Designing a minibinder against bacterial ribosomal protein uL23

Target sequence: MHPYSVIIKPVLSEKSNDVRENEGKYTFVIRRDATKEDVKKAVSKLWDVKVAKVQTLITRGKIKRRGMNFSKPTKTKKAVVTLAEGAKLPLFEEQ

Starting binder sequence: SLQYLFDSFSEAVDRMSIMEALYMLLFYQRMKRRLERLKEEAERDGRLKRRARRYKKLLFIVNWFIARLMRALLDRGIEEEEVERMVAELAQ

This is the structural model for those sequences.
Amino acid sequence: MHPYSVIIKPVLSEKSNDVRENEGKYTFVIRRDATKEDVKKAVSKLWDVKVAKVQTLITRGKIKRRGMNFSKPTKTKKAVVTLAEGAKLPLFEEQ
Amino acid sequence: SLQYLFDSFSEAVDRMSIMEALYMLLFYQRMKRRLERLKEEAERDGRLKRRARRYKKLLFIVNWFIARLMRALLDRGIEEEEVERMVAELAQ
Repeated sequence: MHPYSVIIKPVLSEKSNDVRENEGKYTFVIRRDATKEDVKKAVSKLWDVKVAKVQTLITRGKIKRRGMNFSKPTKTKKAVVTLAEGAKLPLFEEQ
Repeated sequence: SLQYLFDSFSEAVDRMSIMEALYMLLFYQRMKRRLERLKEEAERDGRLKRRARRYKKLLFIVNWFIARLMRALLDRGIEEEEVERMVAELAQ
């Protein structure tokens, strides 16, 4: 898969920020058909960092109301990326 | 918030024409190069550590913007090498 197509967006939730700053782990929303290797290559290319480990998970979004009916939950694939020793992504530091 | 910025940029890119995306790609590639120089200068000067950190944050954002624009162009069937040639022609 092309590296530019893998990562949909970085995740900036409170829980992701705490884990990121304390353990060097960064969370991204990724394509569902993306593999761990795809994510590793994409993060390395986009931000020029060495990636030690990638963990993926699929989450279900909230059920949305559409008039009198409910839509099915969206499934979102996320990757938790651990950078190699000493590497850090600066996005999540204080503004 | 930064999340709102990422979402808004992505929505804007979805509405761009190919030419608009190419001009924006050129703009952010130039910004990236300028920020890299500023970061290196700030890193050499120990008194500017906070400024260097700010440049690193901006570079992370700009790199994602560049990737998002590239994805939009690839999704339209333009290969990465062709995008690079087209942007180089605009930079002329």

All structures here are models, and the effects on binding are estimates drawn from them, untested by experiment.

What happens with isoleucine in place of Ser10, which has no steady contact from the binder's first helix, and methionine in place of Lys56, which meets target Pro90 from the third? The pair is computed to be favorable and enters the working design. Ile10 packs on target Lys9 and Met56 keeps Pro90. Added nonpolar packing may outweigh the loss of a hydrogen bond from binder Arg71.

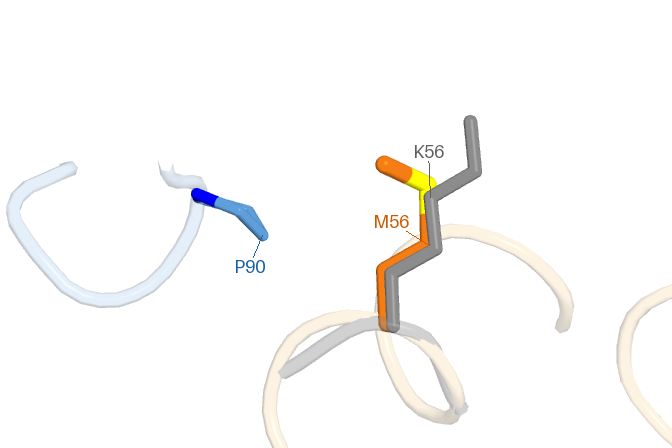
Methionine in place of Lys56 beside target Pro90, with the old side chain gray, the new one orange and the target blue. The close-ups each come from a single predicted structure, whose polar contacts are dashed; the text follows the consensus of the predictions, so the two can differ.

Binder Leu2 touches target Leu12 and Leu91, while Trp64, in the third helix, covers target Lys9, Pro10 and Trp47. What about isoleucine and tyrosine in their places? The result is computed to be neutral, so neither is kept. Ile2 trades Leu91 for Phe92, and Tyr64 retains the packing while hydrogen bonding to the target's Ile8 backbone. Another aromatic ring seems to serve here.

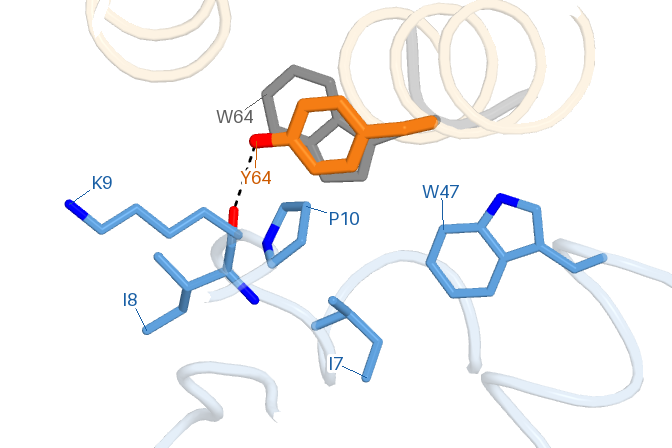
Tyrosine in place of Trp64, near target Ile8, Lys9, Pro10 and Trp47.

And glutamine in place of Trp64, with leucine in place of Met70, which rests on target Tyr4? This is computed to be strongly unfavorable. No reliable binding arrangement emerges. Polar glutamine may cover the Pro10 and Trp47 surface poorly, though Leu70 could contribute.

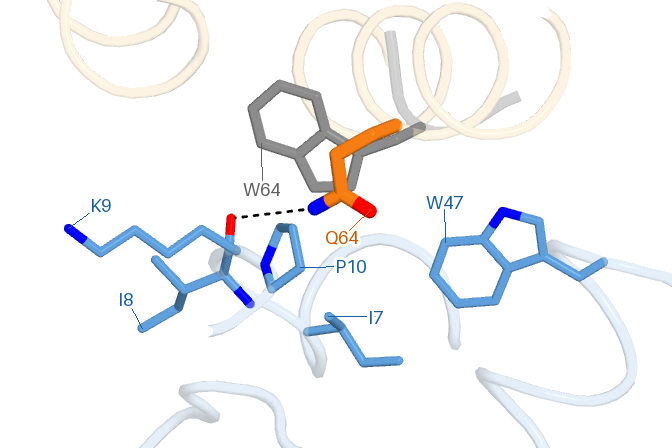
Glutamine in place of Trp64, near target Lys9, Pro10 and Trp47.

Binder Phe60 sits among target Pro10, Trp47, Leu89, Leu91 and Phe92, and Arg71 touches target Ser5. How do tryptophan and glutamine fare in their places? Together they are computed to be unfavorable. The binder's placement becomes uncertain, perhaps because tryptophan fits this hydrophobic cluster less well.

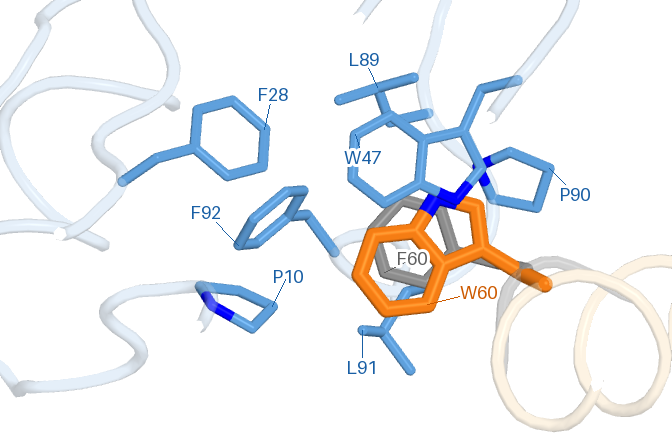
Tryptophan in place of Phe60, among target Pro10, Trp47, Leu89 and Leu91.

What about valine in place of Phe60, with glutamate in place of Asp7, the salt bridge partner of target Lys9? The variant is computed to be strongly unfavorable. Its position on the target is unresolved. Glutamate preserves the charge, so suspicion falls mainly on valine, which could leave the cluster underfilled.

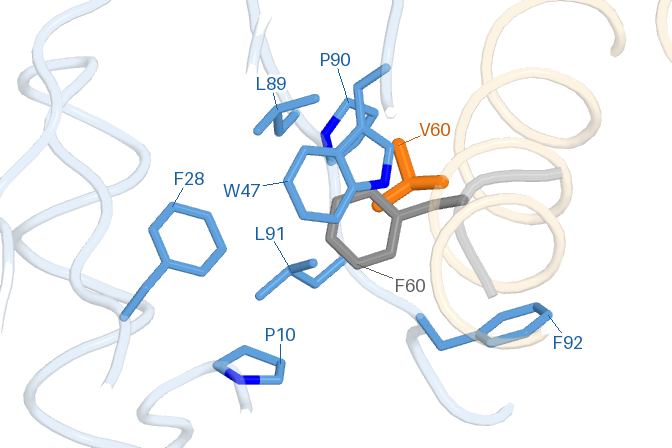
Valine in place of Phe60, among target Pro10, Trp47, Leu89 and Leu91.

Binder Phe6 contacts target Pro10, Leu12 and Leu91, and Ile61 also meets Leu91. What do methionine and valine do in their places? Their effect is computed to be about neutral, and the working design stands. Both lose Leu91, but binder Glu80 gains a salt bridge with target Lys45, which may compensate.

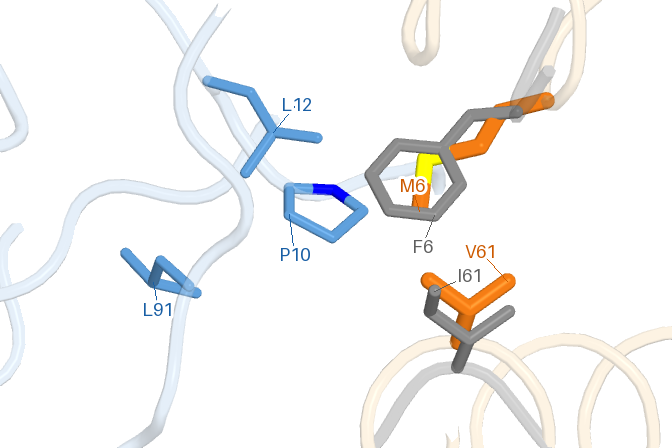
Methionine in place of Phe6 and valine in place of Ile61, near target Pro10, Leu12 and Leu91.

Binder Asn63 grazes target Leu46 and Trp47, while Glu80, in the fourth helix, hydrogen bonds to target His2 and packs on Tyr4. What if leucine takes the place of each? That is computed to be strongly unfavorable. The model offers no dependable complex, so the cause is unclear, although both sites lose polar groups.

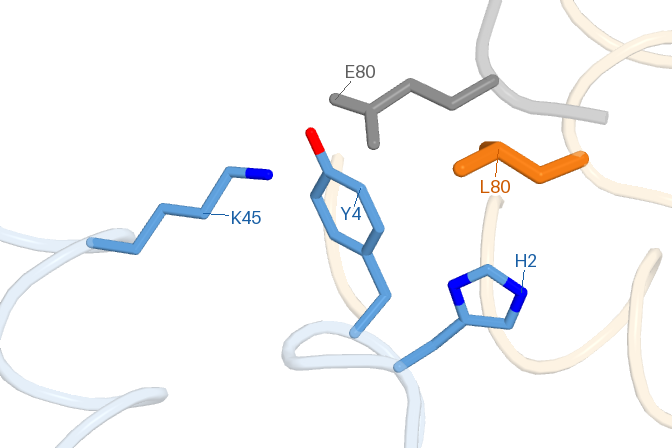
Leucine in place of Glu80, near target His2, Tyr4 and Lys45.

How about phenylalanine in place of Trp64, over target Lys9, Pro10 and Trp47, with glycine in place of Asp75, which has no lasting contact? The exchange is computed to be neutral and is left behind. Phe64 keeps those partners and adds Ile8, while Gly75 stays out of contact. An aromatic ring again appears sufficient at 64.

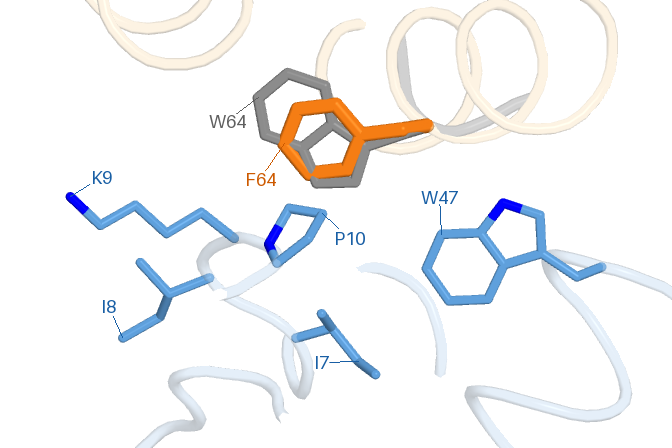
Phenylalanine in place of Trp64, near target Ile8, Lys9, Pro10 and Trp47.

What follows from methionine in place of Phe60, in the hydrophobic cluster, and tyrosine in place of Asn63, at its edge by target Leu46? The combination is computed to be strongly unfavorable. No convincing placement is found. Methionine may miss the fit of the phenyl ring, or tyrosine may crowd the edge.

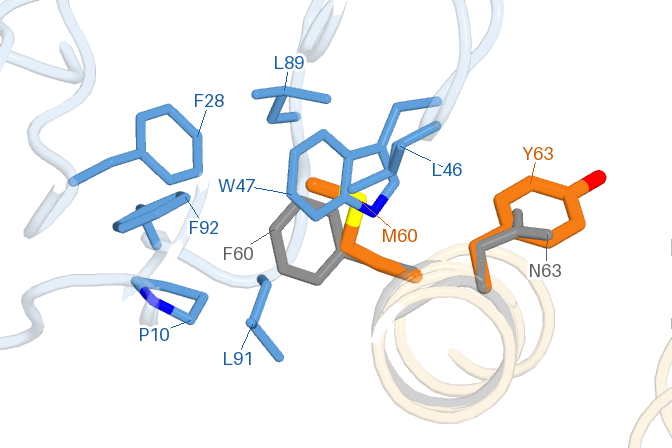
Methionine in place of Phe60 and tyrosine in place of Asn63, overlaid on the earlier design's pose near target Leu46, Trp47 and Leu91.

Binder Lys57 lies against target Pro90, and Arg71 against Ser5. What about methionine and asparagine in their places? This pair is computed to be strongly favorable, and both join the working design. Met57 packs on target Leu91, Asn71 hydrogen bonds to Ser5, and binder Arg68 now bonds to the backbone of target Tyr4 and Ile7. The shorter residue at 71 may make room for Arg68, though the gain cannot be assigned to either replacement alone.

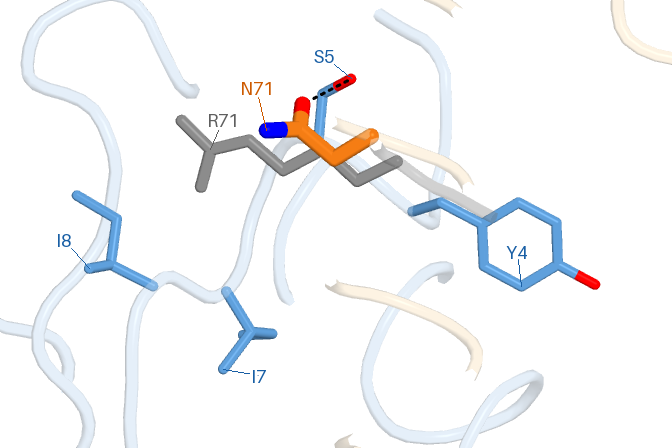
Asparagine in place of Arg71, near target Tyr4, Ser5 and Ile7.

What of glycine in place of Ile10, which leans on target Lys9, and threonine in place of Glu80, which bonds to target His2? The outcome is computed to be strongly unfavorable. The complex becomes poorly defined. Glycine removes the packing side chain and may also loosen the first helix.

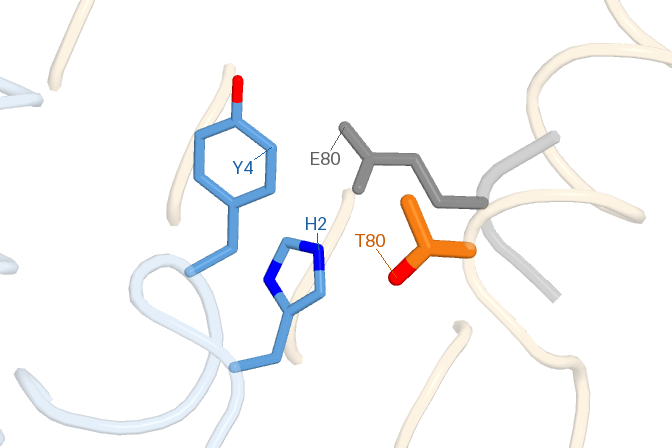
Threonine in place of Glu80, near target His2 and Tyr4.

Binder Ile61 touches target Leu91, and Ala67 nestles against target Tyr4 and Leu46. How do leucine and proline do in their places? They are computed to be strongly unfavorable. No trustworthy pose results. Proline is the likelier cause, since it tends to break helices and this one carries much of the interface.

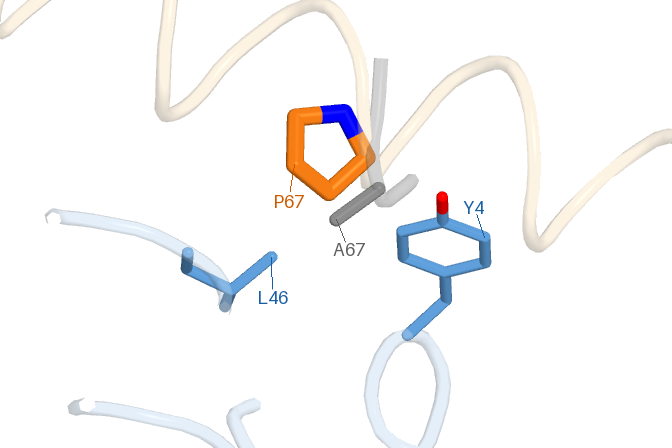
Proline in place of Ala67, beside target Tyr4 and Leu46.

What about isoleucine in place of Leu2, on target Leu12 and Leu91, with histidine in place of Asn63, which now hydrogen bonds to the target's Leu46 backbone? This variant is computed to be unfavorable. Ile2 keeps only Leu12, His63 packs on Trp47 without the backbone bond, and Asn71 loses its bond to Ser5. Since Ile2 appeared in a neutral variant earlier, histidine may matter more.

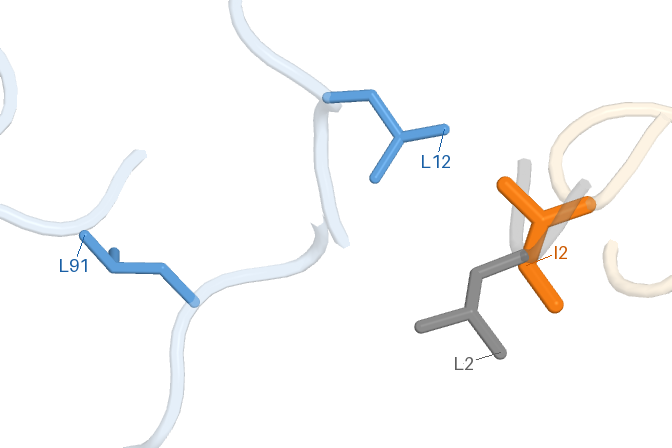
Isoleucine in place of Leu2, near target Leu12 and Leu91.

Binder Arg68 holds the backbone of target Tyr4 and Ile7, and Leu74 touches target His2. What happens with tyrosine and phenylalanine in their places? The change is computed to be strongly unfavorable. Phe74 reaches both His2 and Tyr4, but Tyr68 only brushes Ile8. The extra packing apparently cannot make up for the lost backbone bonds.

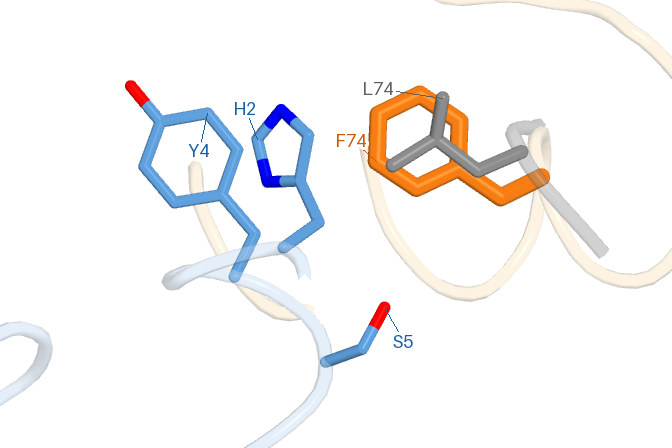
Phenylalanine in place of Leu74, near target His2, Tyr4 and Ser5.

And alanine in place of Arg68, with serine in place of Asp7, which pairs with target Lys9? These are computed to be strongly unfavorable. The model cannot place the binder with assurance. Alanine cannot supply arginine's hydrogen bonds, nor serine a salt bridge, and either loss could be responsible.

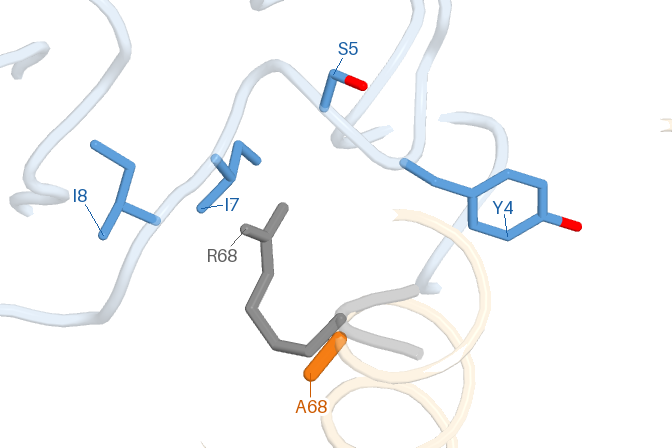
Alanine in place of Arg68, near target Tyr4, Ser5, Ile7 and Ile8.

How does lysine in place of Arg68, along that same target backbone, fare with alanine in place of Glu80, the partner of target His2? The pair is computed to be unfavorable. Lys68 bonds to the backbone of Ile7 and Ile8 but lets go of Tyr4, and Ala80 scarcely reaches His2. Arginine's forked tip may span this stretch better than a single amino group.

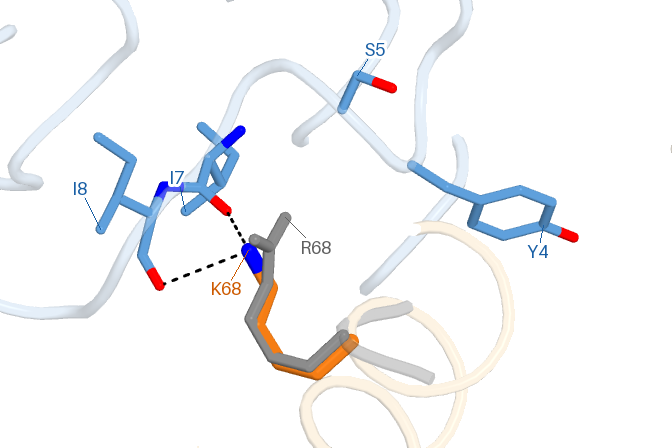
Lysine in place of Arg68, near target Tyr4, Ile7 and Ile8.

What about phenylalanine in place of Met70, on target Tyr4, with threonine in place of Glu80, bonded to target His2? Here the effect is computed to be favorable, and both enter the working design. Phe70 packs on His2 and Tyr4, Thr80 only skims His2, and binder Phe60 gains target Pro90. Packing between rings plausibly offsets the lost hydrogen bond. Threonine's acceptance here also points toward Gly10 as the trouble in their earlier pairing.

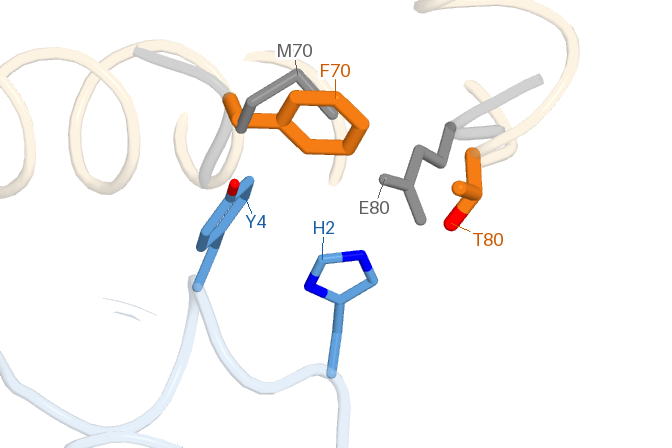
Phenylalanine in place of Met70 and threonine in place of Glu80, near target His2 and Tyr4.

The best design overall carries Ile10, Met56, Met57, Phe70, Asn71 and Thr80, and is predicted to bind far better than the starting binder.

Final binder sequence: SLQYLFDSFIEAVDRMSIMEALYMLLFYQRMKRRLERLKEEAERDGRLKRRARRYMMLLFIVNWFIARLFNALLDRGIETEEVERMVAELAQ

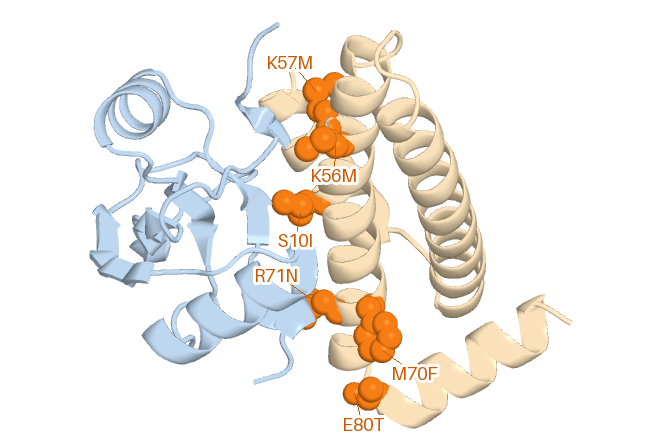
The final complex, with the target pale blue, the binder pale orange and the side chains that differ from the start as orange spheres.

For this target, the predictions favor a hydrophobic center, with phenylalanine at binder position 60 among target Pro10, Trp47, Leu89 and Leu91, and an aromatic ring at 64. Methionines at 56 and 57 cover target Pro90 and Leu91. From the first helix, nonpolar residues at 2 and 6 meet target Leu12, Gln3 bonds to the nearby backbone, and Asp7 and Ile10 engage target Lys9. Near the target's amino terminus, the models favor arginine at binder position 68 for backbone hydrogen bonds, asparagine at 71 for Ser5, and phenylalanine at 70 against His2 and Tyr4. Glutamate at 80 appears dispensable alongside that phenylalanine.

Because replacements came in pairs, the cautions are inferences. The predictions argue against replacing binder Phe60, Asn63 or Arg68, against glutamine at 64, and against glycine at 10 or proline at 67 within the contacting helices.